Side-chain changes in a minibinder against a Ralstonia aspartic protease

The target was an aspartic protease from Ralstonia, or possibly one domain of it.

Target sequence: MKITKITGKKSFLFAVATAGMLIAGYASAQQSVELTGKNLTANCVRFYVNGNQDVKPGDTRLLGTVKSKQTFMGSIFKSRTCGGAAIQNFWYTTNTAAKQTWNPPYAAKN

Starting binder sequence: DEEFRQAMLNMMVKQNGMDEKDARELLKNFTLLKKTRKPGGVVFELKQSLPVDGKEEKLTFFYDLKTGTMRRV

Modelled complex:
């Protein structure tokens, strides 16, 4: 729609608005939580948390601060270096705990 | 479906921090199966093709229209 609406009058003043955005408490209702990725598998795992974070077999890595109640994806790779194609994806939904650890369910077989 | 596409991109890029180009490529592996509108949000039932062996995984997400965030349900 390309009409330049000329509703006139005090409508323009609302552009300064207003700041109802000063409801800072309302904006802070979402919680920030610390997420750690723990790779107990024999395979390389990529956590898509604050970007792509590759965690080698047996390693633990602080993935950073994220919001609670959000879903993240991870991928596991056949190799130990996250080379090649992912062989399985898995998902984690953060809770409200200030610190939490994501431990992928994929178990290496002997 | 454009609403599904945008919700998935928002999850992958804004929530997960994935580069948008990578997110668009990954999105090709998802197929929307059913969209159910609920008060305050949209339930997406979808399947994801795994990259290596073509196995499919069914997923259900809730897209919260108030916050613009997606969560597995």
């Amino acid at each position: 729609m390309k009409i330049t609406k000329i509703t006139g009058k005090k409508s323009f003043l609302f552009a300064v608005a207003t700041a109802g955005m000063l409801i800072a408490g309302y904006a802070s209702a979402q919680q920030s939580v610390e997420l750690t990725g723990k790779n107990l598998t024999a395979n390389c795992v990529r956590f898509y948390v604050n970007g792509n974070q590759d965690v080698k077999p047996g390693d633990t890595r602080l993935l950073g601060t994220v919001k609670s109640k959000q879903t993240f994806m991870g991928s596991i790779f056949k190799s130990r270096t996250c080379g090649g194609a992912a062989i399985q994806n898995f998902w984690y939904t953060t809770n409200t705990a200030a610190k939490q650890t994501w431990n992928p369910p994929y178990a290496a077989k002997n | 479906d454009e609403e599904f596409r945008q919700a998935m991109l928002n999850m992958m890029v804004k929530q997960n921090g994935m580069d948008e180009k990578d997110a668009r490529e990954l999105l090709k592996n998802f197929t929307l199966l059913k969209k159910t509108r609920k008060p305050g949000g949209v339930v997406f039932e979808l399947k994801q093709s795994l990259p290596v062996d073509g196995k499919e995984e069914k997923l259900t997400f809730f897209y919260d229209l108030k916050t613009g965030t997606m969560r597995r349900v």

All structures and binding effects described here came from computation, and none was measured.

Round 1 introduced P51A into the binder, and predicted affinity was conserved. Pro51, in a loop, had only grazed the target's Ala86, and alanine found no lasting partner. Elsewhere, the binder's Gln15 lost a hydrogen bond to the target's Thr71 backbone, and its Leu26 left the target's Met73. The proline apparently contributed little, and the starting design remained the parent sequence.

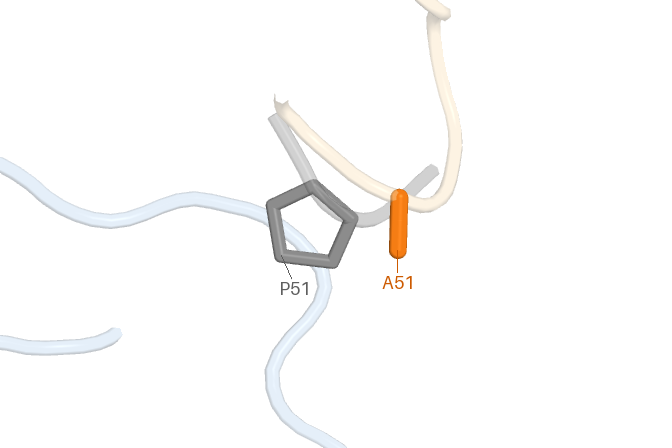
P51A is shown with no target residue near enough to draw; in the close-ups, old side chains are gray, new ones orange and target residues blue. Only one of the repeated predictions is pictured each time, with dashes for its possible hydrogen bonds; only those that persist from model to model count as bonds in the text.

In round 2, the N16W variant was predicted to bind more tightly than the parent sequence. Asn16, in the first helix, had rested against the target's Tyr48 and Phe72 and hydrogen-bonded to the backbone of Asn50, Gly51, Thr71 and Met73. Tryptophan gave up the bond to Met73, kept the rest, and added packing against Met73 and Trp91, although the binder's Met11 lost touch with Trp91. A large ring probably suited this aromatic, hydrophobic patch better than a small amide. N16W was carried forward.

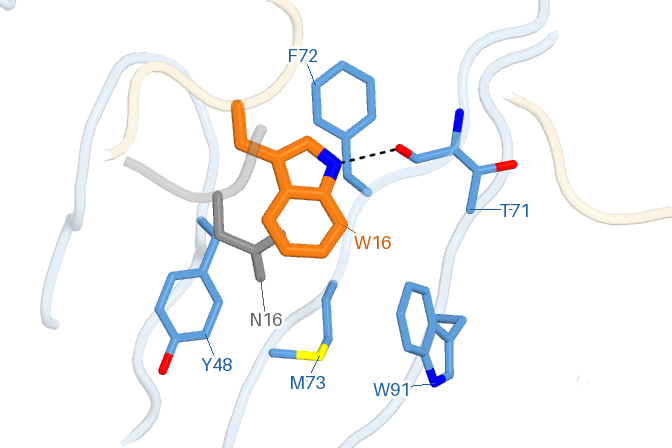
N16W is shown with the target's Tyr48, Thr71, Phe72, Met73 and Trp91.

With L26E+Q48L in round 3, the binder was expected to bind about as before. In the second helix, glutamate kept little of Leu26's contact with the target's Met73. In the second strand, Leu48 lay against the target's Asn89, as glutamine had, and also reached Trp91. Among other gains, the binder's Glu57 hydrogen-bonded to Trp91. Losses and gains may have cancelled, and neither change was kept.

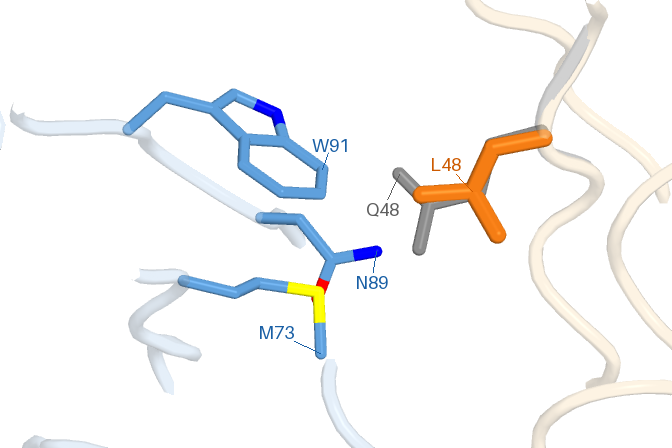
Q48L is shown with the target's Met73, Asn89 and Trp91.

Round 4 tested P51R, and the prediction flagged a loss of affinity. Proline and arginine both sat against the target's Ala85, so the contacts did not explain the drop. Arginine may have given up proline's rigidity without finding a polar partner in return. The parent sequence stayed as it was.

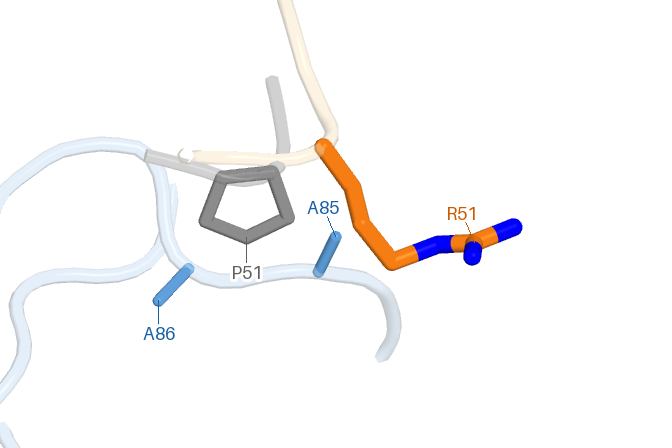
P51R is shown with the target's Ala85 and Ala86.

Round 5 altered the binder by L50K+L59V, and its modelled grip loosened. Both loop positions kept their target partners, Gln88 for position 50 and Trp91 for position 59. The binder's Phe61 gained contact with the target's Thr71, while its Val52 lost Ala85. A new charge or a shorter hydrophobic side chain could each have been costly, and both changes were dropped.

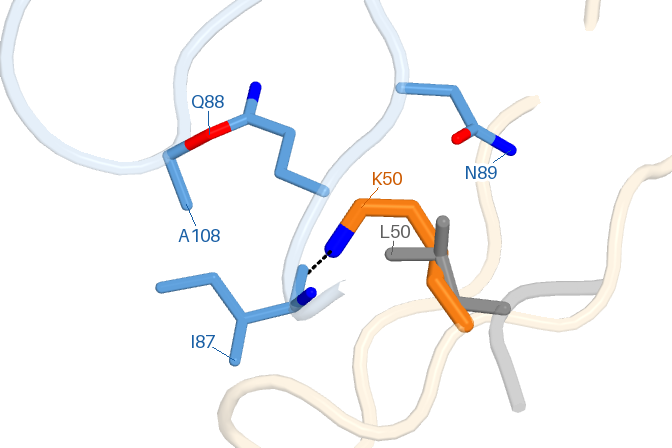
L50K is shown with the target's Ile87, Gln88, Asn89 and Ala108.

Computed affinity following M11F, in round 6, turned out essentially unchanged. Met11, in the first helix, had only brushed the target's Thr71. Phenylalanine settled against both Thr71 and Trp91, and the binder shifted on the target. The added contact brought no clear net benefit, so the change was not adopted.

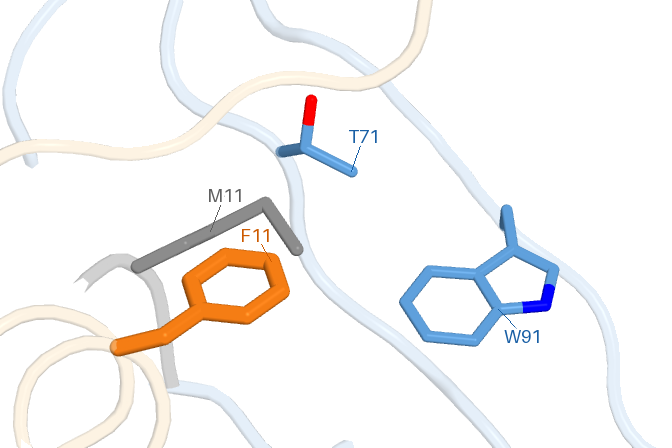
M11F is shown with the target's Thr71 and Trp91.

Introduced in round 7, F61Y severely compromised predicted affinity. Phe61, in the third strand, had leaned on the target's Trp91. Tyrosine hardly reached that ring, and the binder's Phe30 lost it too. Tyrosine adds only a hydroxyl, which suggested that this hydrophobic cluster had little room for an extra polar group. Phe61 stayed.

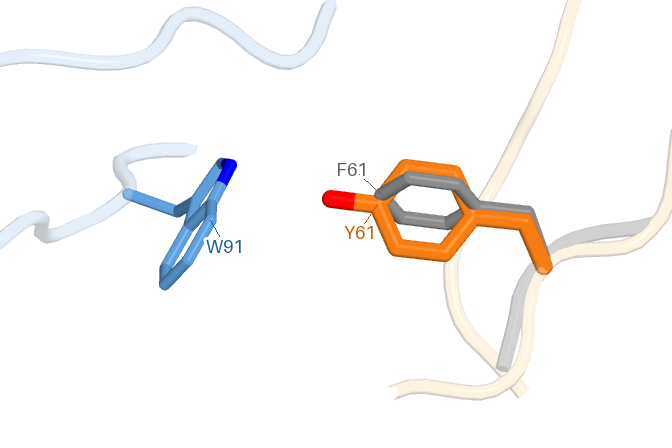
F61Y is shown with the target's Trp91.

In round 8, the M11F+G54P variant was predicted to bind more tightly than the parent sequence. Phe11 firmed up methionine's faint contact with the target's Thr71, while loop position 54 made no sustained contact as either glycine or proline. The binder shifted, bringing its Leu26 onto the target's Tyr48 and its Phe30 onto Met73. Meanwhile its Gln15 lost packing with Gln70 and the bond to Thr71, and its Gln48 drew back from Asn89.

Since M11F alone had been neutral on the same parent sequence, G54P appeared to make the difference, perhaps by stiffening the loop. Whether it needed Phe11 was not tested. Both changes joined N16W in the parent sequence.

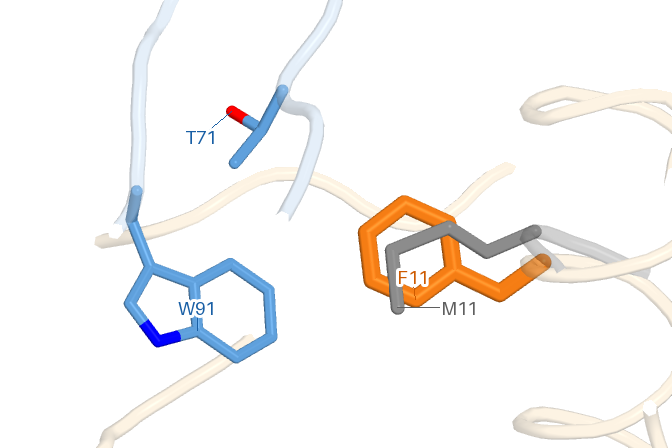
M11F is shown with the target's Thr71 and Trp91.

With Q15Y+P51A in round 9, the binder was expected to bind far more loosely. Gln15, in the first helix, had been hydrogen-bonding to the target's Gln70, and tyrosine replaced that bond with simple packing. Position 51 traded a marginal contact with the target's Gln88 for one with Ile87, which the binder's Val52 also reached. The lost bond was a plausible cause, but P51A had been neutral only on an earlier parent sequence and could not be cleared. Neither change was kept.

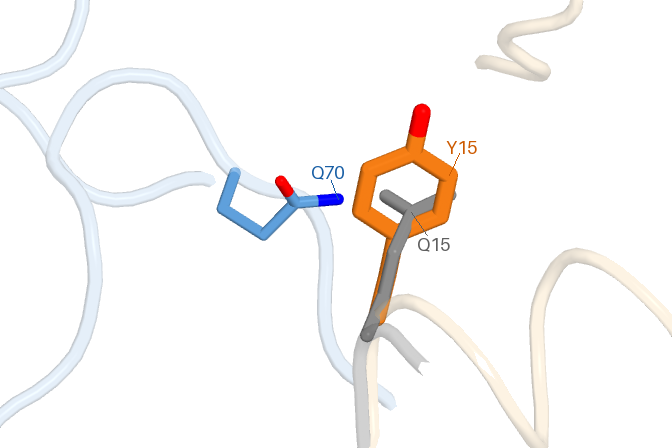
Q15Y is shown with the target's Gln70.

Round 10 tested F11L+M18A, and the prediction flagged weaker binding. Leu11 scarcely met the target's Thr71, and alanine at loop position 18 lost methionine's contact with the target's Tyr48. A new backbone hydrogen bond from the binder's Arg72 to the target's Thr71 evidently did not compensate. Both changes removed hydrophobic surface, so either could have been responsible, and both were discarded.

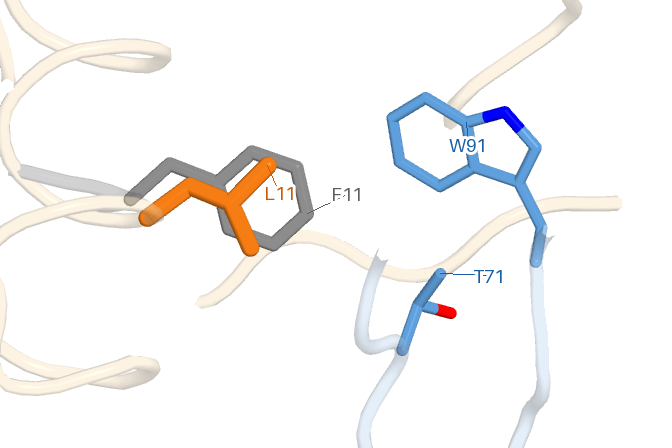
F11L is shown with the target's Thr71 and Trp91.

Round 11 altered the binder by Q48L alone, and its modelled grip loosened. Gln48 had been in light contact with the target's Asn89 and Trp91, whereas leucine pressed against Asn89. The binder even gained hydrogen bonds, from Gly17 to the target's Gly51 and from Glu57 to Trp91, so the contacts did not account for the loss. This site may prefer a polar amide, although the paired change in round 3 had shown no net penalty on an earlier parent sequence. Gln48 was retained.

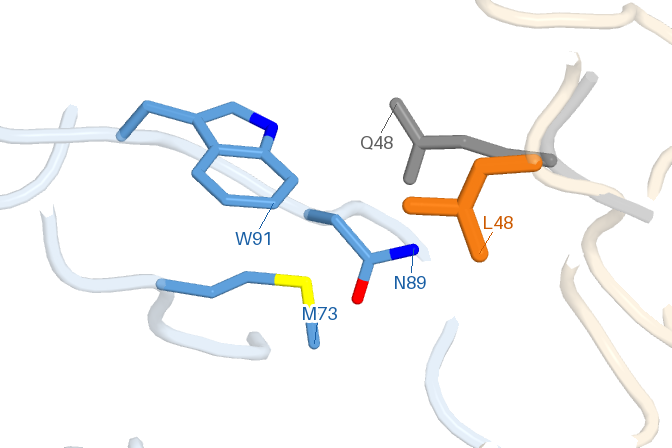
Q48L is shown with the target's Met73, Asn89 and Trp91.

Computed affinity following L50F+D53N, in round 12, turned out lower. Phenylalanine lay against the target's Ala86 as leucine had, and Asn53, in the same loop, skimmed Gln88 where aspartate had lacked a regular partner. The binder shifted, and its Gln48 moved onto the target's Asn89. Nothing here clearly explained the loss or separated added bulk from removed charge. The parent sequence was left alone.

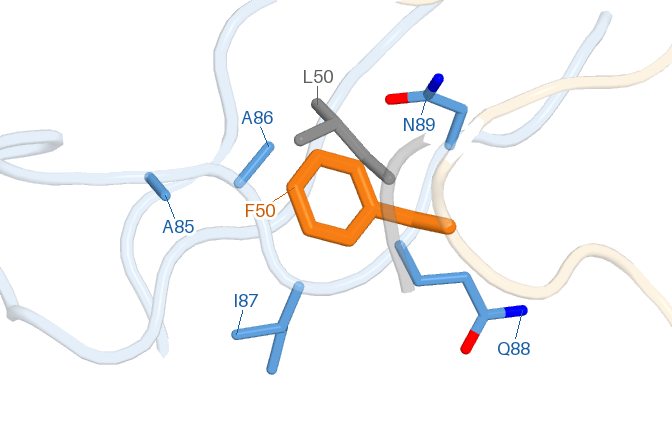
L50F is shown with the target's Ala85, Ala86, Ile87, Gln88 and Asn89.

Introduced in round 13, M18F greatly compromised predicted affinity. Met18 had lain against the target's Tyr48, but with phenylalanine the binder could not be placed reliably, so its new contacts were unknown. A rigid ring may not have fitted where a flexible chain did. Met18 stayed.

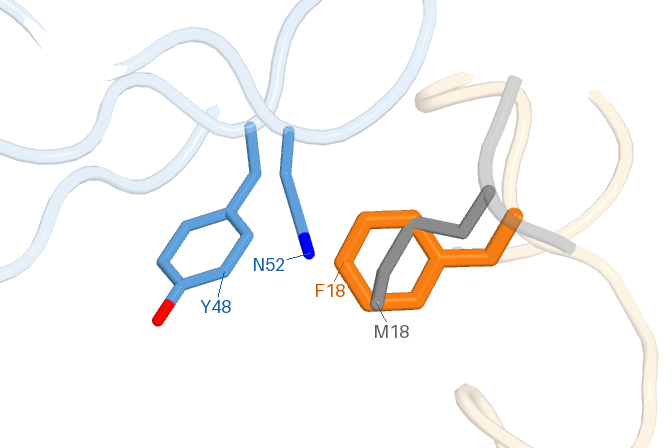
M18F is shown with the target's Tyr48 and Asn52.

In round 14, the F61V variant was predicted to bind far less tightly than the parent sequence. Valine lost phenylalanine's contact with the target's Trp91, and the binder's Phe11 left Thr71. New contacts from the binder's Gln15 and Met70 around the target's Thr71 did not make up for this. Together with F61Y, the result suggested that position 61 needed both the reach of a ring and a nonpolar tip. The change was rejected.

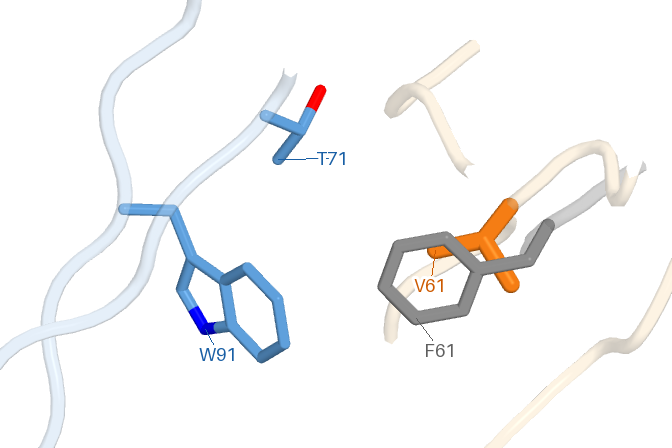
F61V is shown with the target's Thr71 and Trp91.

With Q48F in round 15, the binder was expected to bind much more loosely. Where glutamine had lightly met the target's Asn89 and Trp91, phenylalanine pressed against Met73 and Asn89, and the binder shifted. Its Gln15 and Leu50 gained contacts, but its Leu26 lost the target's Tyr48 and Met73, and its Phe30 also lost Met73. The ring probably displaced existing hydrophobic packing, and Gln48 was again retained.

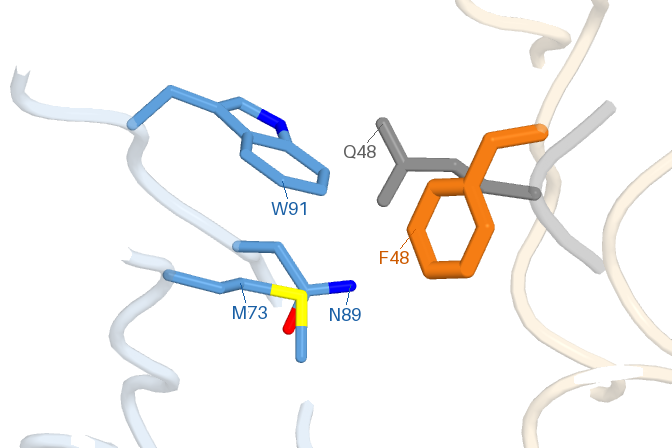
Q48F is shown with the target's Met73, Asn89 and Trp91.

Round 16 returned to P51R, and the prediction flagged a gain in affinity. Pro51 had only grazed the target's Gln88. Arg51 formed a backbone-to-backbone hydrogen bond with the target's Asn89 and also bonded to the backbone of Ala108. The binder's Leu50 came against Asn89, and its Glu56 against Trp91.

Unlike proline, arginine has a backbone NH to donate, as well as a long polar side chain. Yet the same change had been unfavorable in round 4, and alanine, which also has that NH, had brought no gain. The likely inference was that M11F+G54P had positioned the loop so that arginine could find partners. P51R was carried forward.

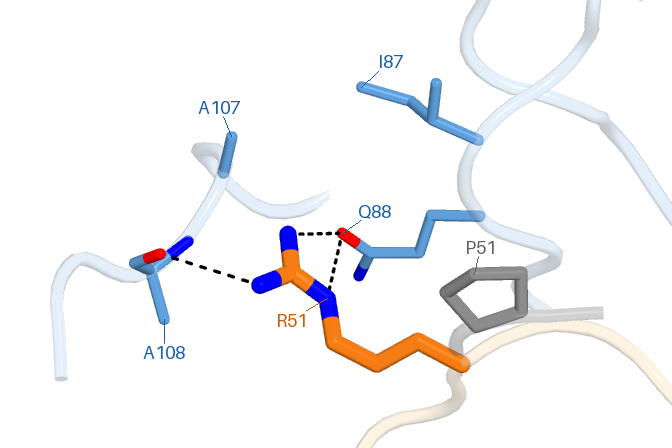
P51R is shown with the target's Ile87, Gln88, Ala107 and Ala108.

The best design overall carried M11F+N16W+P51R+G54P. It was predicted to bind far better than the starting design, with a confidently modelled interface.

Final binder sequence: DEEFRQAMLNFMVKQWGMDEKDARELLKNFTLLKKTRKPGGVVFELKQSLRVDPKEEKLTFFYDLKTGTMRRV

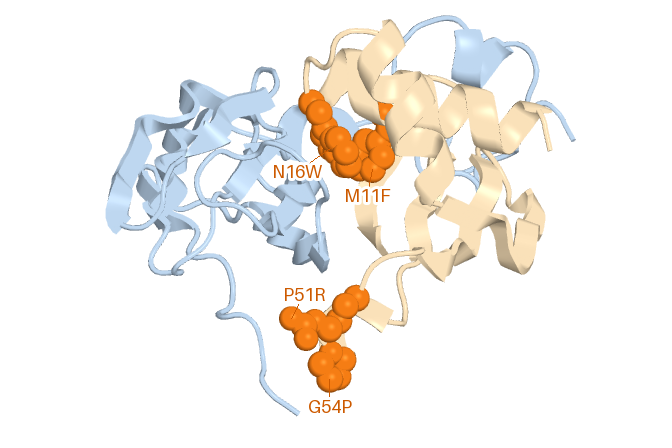
The final complex is shown with the target in pale blue, the binder in pale orange and the side chains that differ from the start as orange spheres.

The predictions favored a binder that covered the target's Tyr48, Phe72, Met73 and Trp91 with well-fitted hydrophobic side chains. On the binder, that meant tryptophan at 16, flexible methionine at 18 and phenylalanine at 61, supported by Leu26, Phe30 and Leu59, with Phe11 against the target's Thr71. Around the target's Asn89, they favored polar contacts: glutamine at 48, which in the final model hydrogen-bonded to Asn89 and Trp91, and arginine at 51, though only once Phe11 and Pro54 were present.

They disfavored a hydroxyl or a small side chain at 61, a ring at 18, and leucine or phenylalanine at 48 as single changes. Keeping Gln15 and Leu50 also looked prudent, although these had been replaced only in paired changes. Extra bulk was favored where it added to the existing packing, as at 16, and disfavored where it appeared to push other contacts aside.